# Side-chain edits at a nanobody interface with a DUF1318 protein

The target is a DUF1318 domain-containing protein from Enterobacterales.

Target sequence: MKAIYAGITAFFLLFSSASWALTLQDAKRQGLVGETLSGYLAPVNESAQAKEFADKINQARLEQYKKVAEQNGLRTEDVAKMAGKKLIDRAPSGEYVKGINGLWLKK

Starting nanobody (VHH), numbered sequentially rather than by an antibody scheme: EVQLVESGGGLVQAGGSLRLFCAASGFTVSSYNMAWLRQAPGKRREWVALILPQDWTFYADSVKDRFTISRDNAKNTVSLQMNSLKPEDTAIYFCARKSGKRVALWGQGTQVTVSS

All structures and binding changes described here are computed predictions, not measurements.

## The CDR2 surface

When Thr57Val is introduced into the starting design, predicted binding holds steady. Binder Thr57, in CDR2, only grazes target Met82, and valine does the same. Exchanging a hydroxyl for a methyl group makes the side chain more hydrophobic but no longer, which may be why little changes. The starting design remains the incumbent, the best design so far and the parent of the next mutant.

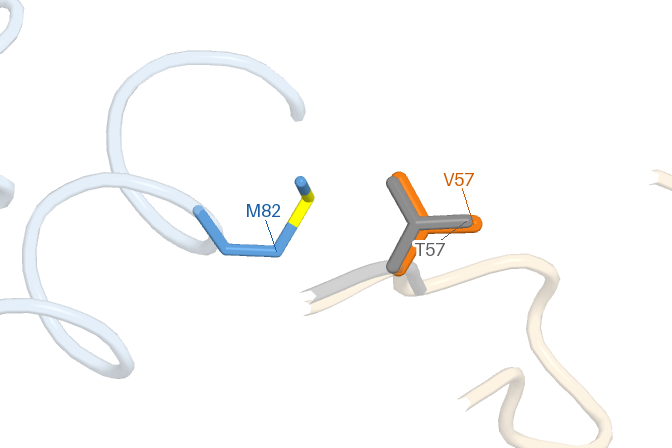
Thr57Val beside target Met82, with the old side chain in gray, the new one in orange and the target in blue. Throughout, dashed lines are the polar contacts of just the one model drawn; the description keeps to bonds found in a majority of the models.

Grafting Ser31Val + Gln54Ile + Thr57Ala + Phe58Val onto the incumbent greatly loosens its predicted grip on the target. Beforehand, binder Ser31 in CDR1 has no stable partner, while in CDR2 Gln54 lies against target Tyr5 with a backbone hydrogen bond and Thr57 brushes target Met82. Binder Phe58 rests on target Leu74, Asp78, Val79 and Met82. The mutant cannot be placed reliably, so its contacts are unknown. Valine probably covers that patch less well than a phenyl ring, but the edits cannot be separated, and all are discarded.

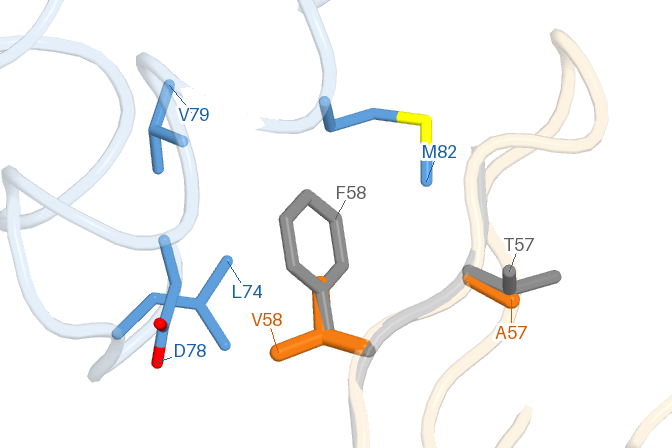
Phe58Val and Thr57Ala overlaid on the earlier pose, with target Leu74, Asp78, Val79 and Met82.

Pro53Val seems to help binding in the model. Binder Pro53, in CDR2, sits against target Tyr5 and makes a backbone hydrogen bond with it, whereas valine keeps no persistent contact. The contacts therefore do not explain the gain. One possibility is that removing the proline ring lets the loop backbone settle differently. This mutant becomes the incumbent.

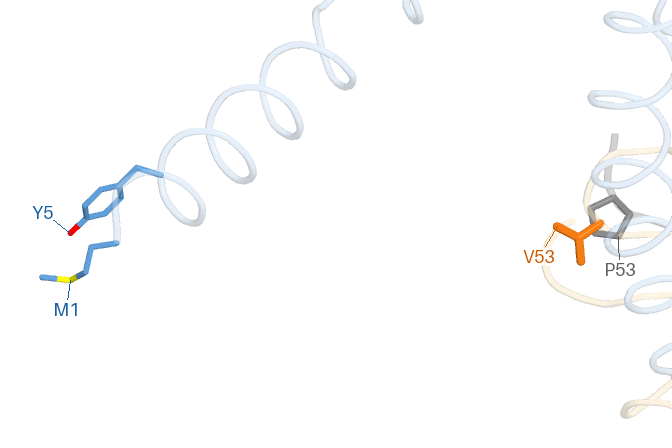
Pro53Val with target Met1 and Tyr5.

## CDR2 and CDR3 along the target's helices and connecting loop

With Gln54Asn + Lys101Arg applied, binding is predicted to be enhanced. By this stage binder Gln54 has no stable target contact, and asparagine gains none. In CDR3, Lys101 lies against target Gly73. Arginine retains that contact, adds packing against target Glu70 and hydrogen-bonds to its backbone. The broad guanidinium group is well suited to reaching a backbone carbonyl, which offers a plausible explanation, although neither edit is tested alone. Both are carried forward.

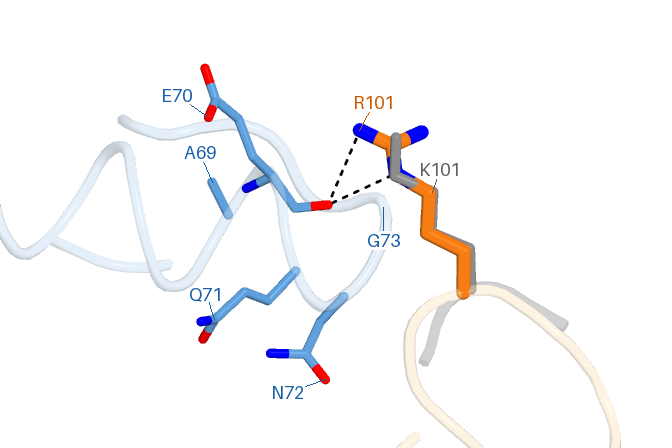
Lys101Arg with target Ala69, Glu70, Gln71, Asn72 and Gly73.

The Thr57Glu + Phe58Leu + Gly100Pro + Arg101Pro mutant is expected to be a much worse binder. In the incumbent, binder Thr57 and Phe58 meet the patch around target Met82, while in CDR3 Gly100 skims target Gln71 and Asn72, and Arg101 engages target Glu70 and Gly73. No dependable binding mode emerges for the mutant. Consecutive prolines could distort CDR3, and both the arginine donor and the aromatic ring are gone, so several causes are possible. The incumbent is retained.

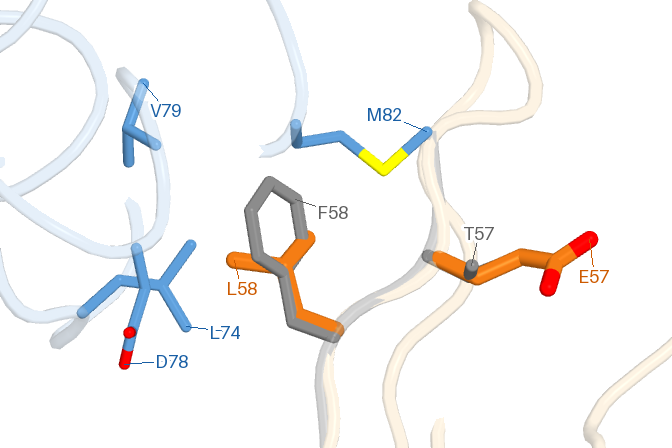
Phe58Leu and Thr57Glu superposed on the earlier pose, with target Leu74, Asp78, Val79 and Met82.

In the modelled complex, Leu50Glu is an affinity-reducing change. Binder Leu50, in CDR2, makes a hydrophobic contact with target Leu74. Glutamate gives this up and only just reaches target Asn72. A close approach between the like charges of binder Asp61 and target Asp78 also disappears, but any relief is evidently insufficient. The likely cost is the replacement of leucine-to-leucine packing with a carboxylate that prefers water. The edit is dropped.

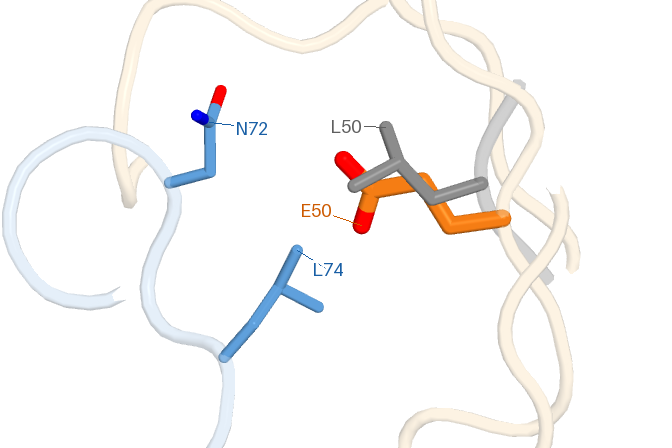
Leu50Glu with target Asn72 and Leu74.

## Residues facing target Asn72, and accompanying edits

When Leu52Tyr is introduced into the incumbent, predicted binding declines sharply. Binder Leu52, in CDR2, has only glancing contact with target Val68 and Asn72, yet the tyrosine mutant has no trustworthy placement on the target. A larger, rigid ring with a polar tip may not fit this space. A light contact thus need not mean that a position is free to vary. Leucine stays.

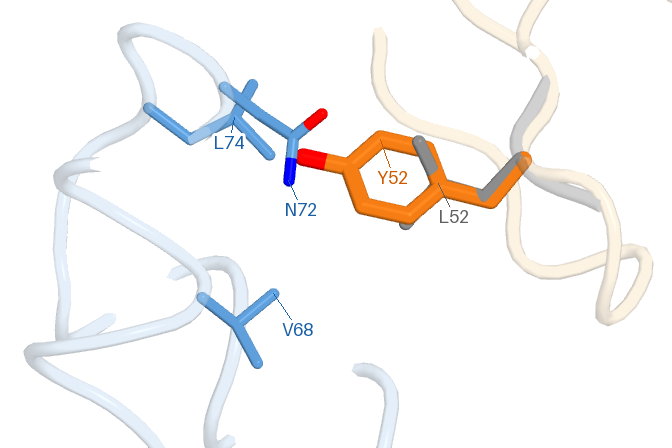
Leu52Tyr laid onto the earlier pose, with target Val68, Asn72 and Leu74.

Grafting Lys98Arg onto the incumbent leaves its predicted grip essentially unchanged. Binder Lys98, in CDR3, has no lasting target contact, whereas arginine hydrogen-bonds to the backbone of target Asn72. The new bond brings no clear benefit, perhaps because it only repays the cost of desolvating and ordering a flexible side chain. The edit is not adopted here.

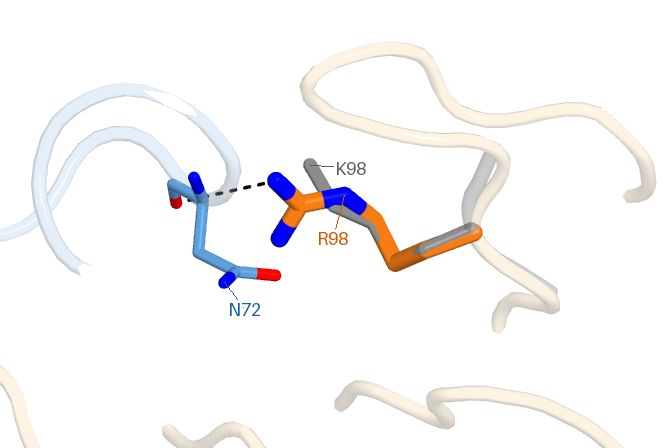
Lys98Arg beside target Asn72.

Asn33Tyr + Thr57Asn + Phe58Tyr + Gly100Tyr appears to hurt computed binding severely. Binder Asn33, in CDR1, hydrogen-bonds to target Asn72, and binder Gly100 lightly touches target Gln71 and Asn72. Two tyrosines could crowd this polar site, while the edit at binder position 58 adds a hydroxyl to the ring lying on the patch around target Met82. The mutant's orientation is too uncertain to distinguish these possibilities, and none of its edits is kept.

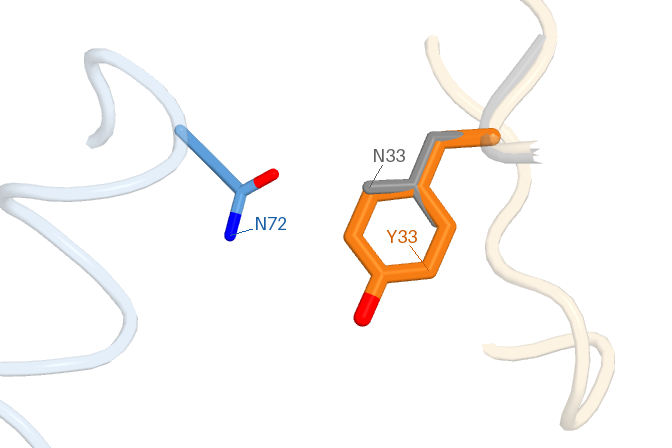
Asn33Tyr overlaid on the earlier pose, with target Asn72.

With Thr28Pro + Lys98Arg applied, binding is predicted to be maintained. Binder position 28, in CDR1, makes no regular contact as either threonine or proline. Binder Arg98 again bonds to the backbone of target Asn72. Since Lys98Arg alone is also about neutral, the proline appears to be tolerated without adding anything. The incumbent is unchanged.

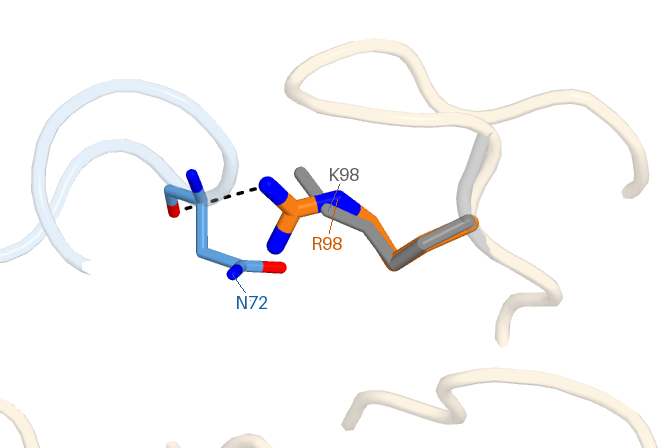
Lys98Arg in the double mutant, with target Asn72.

## The patch around target Met82 and the adjoining polar loop

The Trp56Leu + Phe58Glu mutant is computed to be a far weaker binder. In the incumbent's CDR2, Trp56 covers target Met82, Ala83 and Lys86, and Phe58 covers target Leu74, Asp78, Val79 and Met82. The mutant yields no reliable complex. Removing both aromatic side chains probably strips away much of the nonpolar packing, and glutamate would also bring a negative charge near target Asp78. Both edits are rejected.

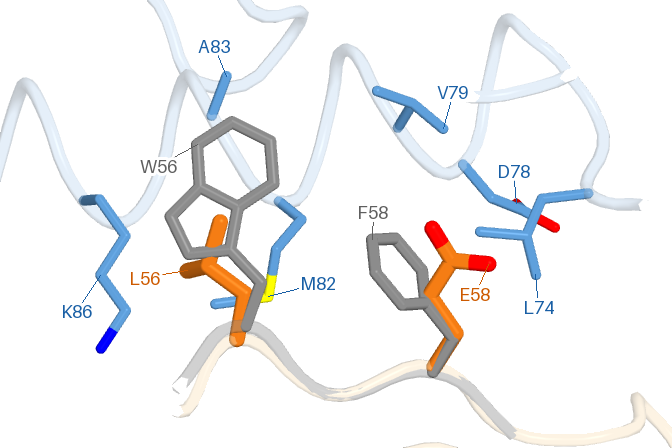
Phe58Glu and Trp56Leu on the earlier pose, with target Leu74, Asp78, Val79, Met82, Ala83 and Lys86.

In the modelled complex, Thr28Pro + Val53Thr + Thr57Tyr + Lys98Arg is an affinity-enhancing change. Binder positions 28 and 53 lack stable target contacts before and after, and binder Arg98 gains its bond to the backbone of target Asn72. Binder Tyr57 now lies against target Met82, which threonine only grazed. The like-charge approach of binder Asp61 to target Asp78 is also lost.

Because Thr28Pro + Lys98Arg is neutral as a pair, the gain seems to require at least one of the other edits. Tyrosine is an attractive candidate, since aromatic rings pack well against methionine and the shorter valine brought no benefit at position 57, but no mutant isolates it. All four edits enter the incumbent.

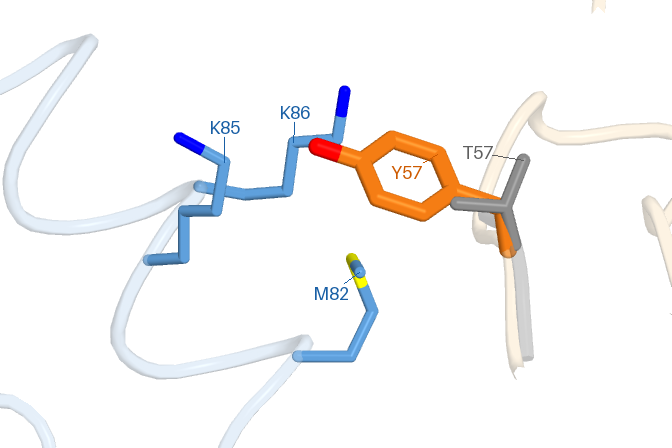
Thr57Tyr with target Met82, Lys85 and Lys86.

When Phe58Tyr + Arg101Ser is introduced, predicted binding falls steeply. Binder Tyr58 meets the same target residues as phenylalanine: Leu74, Asp78, Val79 and Met82. Binder Ser101 loses the bond to the backbone of target Glu70 and the packing against target Gly73, forming a main-chain hydrogen bond with the backbone of target Gln71 instead. The penalty may come from a hydroxyl on a largely nonpolar patch, from serine's short reach, or from both. Neither edit is kept.

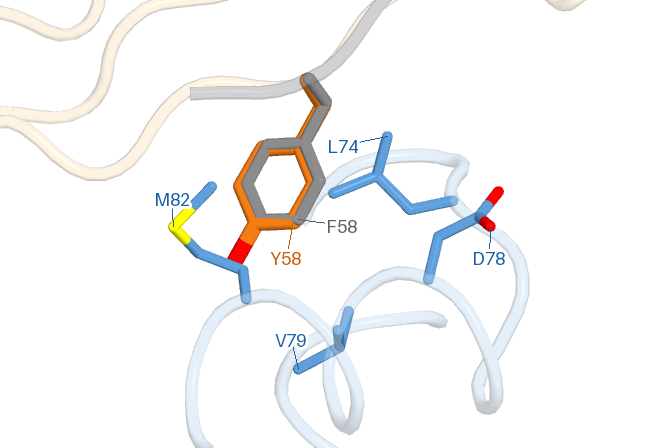
Phe58Tyr with target Leu74, Asp78, Val79 and Met82.

Grafting Leu52Pro + Tyr57Leu onto the incumbent loosens its modelled grip drastically. Beforehand, binder Leu52 brushes target Asn72 and binder Tyr57 rests on target Met82. Afterwards, no binding mode can be assigned with confidence. Proline removes a backbone hydrogen-bond donor and may reshape CDR2, while leucine lacks the flat face that tyrosine offers methionine. Their shares of the loss are unknown, and the incumbent stands.

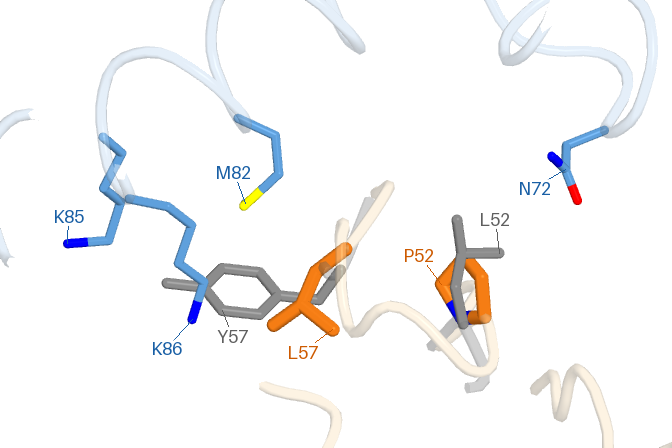
Tyr57Leu and Leu52Pro superposed on the earlier pose, with target Asn72, Met82, Lys85 and Lys86.

Arg101Gln seems to matter little for predicted binding. Like arginine, binder Gln101 hydrogen-bonds to the backbone of target Glu70 and lies against target Gly73, and it also contacts target Asn72. This suggests that a suitably placed donor matters more here than positive charge. That reading fits lysine and serine, neither of which makes this backbone bond in the comparisons above. The incumbent keeps arginine.

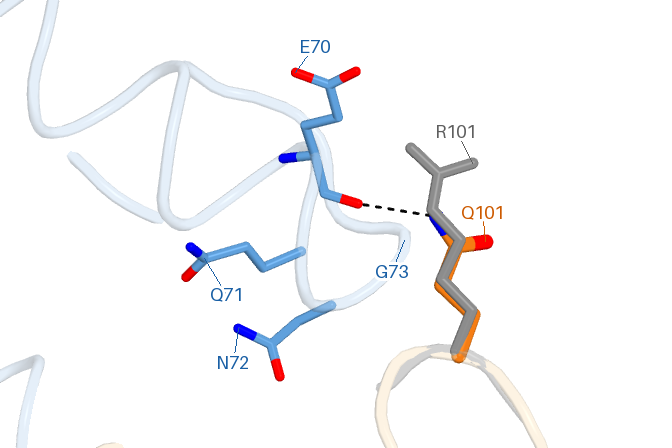
Arg101Gln, with the old binder laid onto the new pose beside target Glu70, Gln71, Asn72 and Gly73.

With Asn33Phe + Leu52Phe + Phe58Arg + Arg98Met applied, binding is expected to be greatly reduced. In the incumbent, binder Asn33 and Arg98 both hydrogen-bond to target Asn72, binder Leu52 sits at its edge, and binder Phe58 occupies the nonpolar patch. The mutant has no reliable placement. Its edits remove both hydrogen-bonding side chains, enlarge position 52 and put a charge in place of the phenyl ring, any of which could contribute. All are discarded.

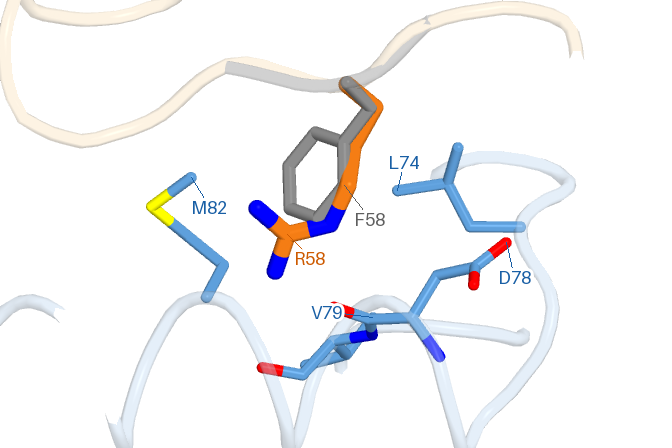
Phe58Arg overlaid on the earlier pose, with target Leu74, Asp78, Val79 and Met82.

## The whole interface

The best design overall carries Thr28Pro + Pro53Thr + Gln54Asn + Thr57Tyr + Lys98Arg + Lys101Arg relative to the start. It is predicted to bind far better than the starting nanobody, and its interface is modelled with confidence.

Final sequence: EVQLVESGGGLVQAGGSLRLFCAASGFPVSSYNMAWLRQAPGKRREWVALILTNDWYFYADSVKDRFTISRDNAKNTVSLQMNSLKPEDTAIYFCARRSGRRVALWGQGTQVTVSS

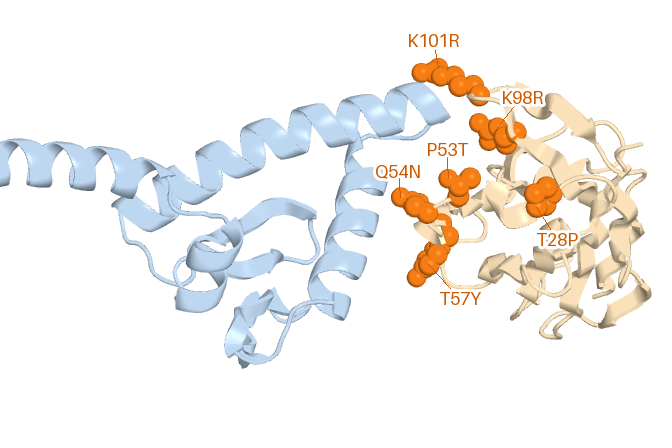
The final complex, with the target in pale blue, the binder in pale orange and side chains that differ from the start as orange spheres.

The predictions favor a binder that covers the target's nonpolar patch with aromatic CDR2 side chains. Binder Trp56 lies on target Met82, Ala83 and Lys86, binder Tyr57 on target Met82, and binder Phe58 across target Leu74, Asp78, Val79 and Met82. Binder Leu50 and framework Trp47 add hydrophobic packing around target Leu74, and the binder's framework Asp61 forms a salt bridge with target Arg75, although neither framework residue is varied.

On the polar side, the favored design supplies hydrogen bonds: binder Asn33 to target Asn72, binder Arg98 to that residue's backbone, and binder Arg101 to the backbone of target Glu70. Position 101 appears to suit a long donor, either arginine or glutamine, while lysine and arginine fare about equally at position 98 when compared directly. At binder position 53, valine is preferred to proline, and threonine is compatible with the best design.

The predictions argue against a carboxylate at binder position 50 and against tyrosine at position 52, where leucine is the safest choice. Every mutant that replaces binder Phe58 fares far worse, as do those with aromatics at position 33, leucine at position 56 or prolines at positions 52, 100 and 101. These are best avoided, with the caveat that each appears only alongside other edits.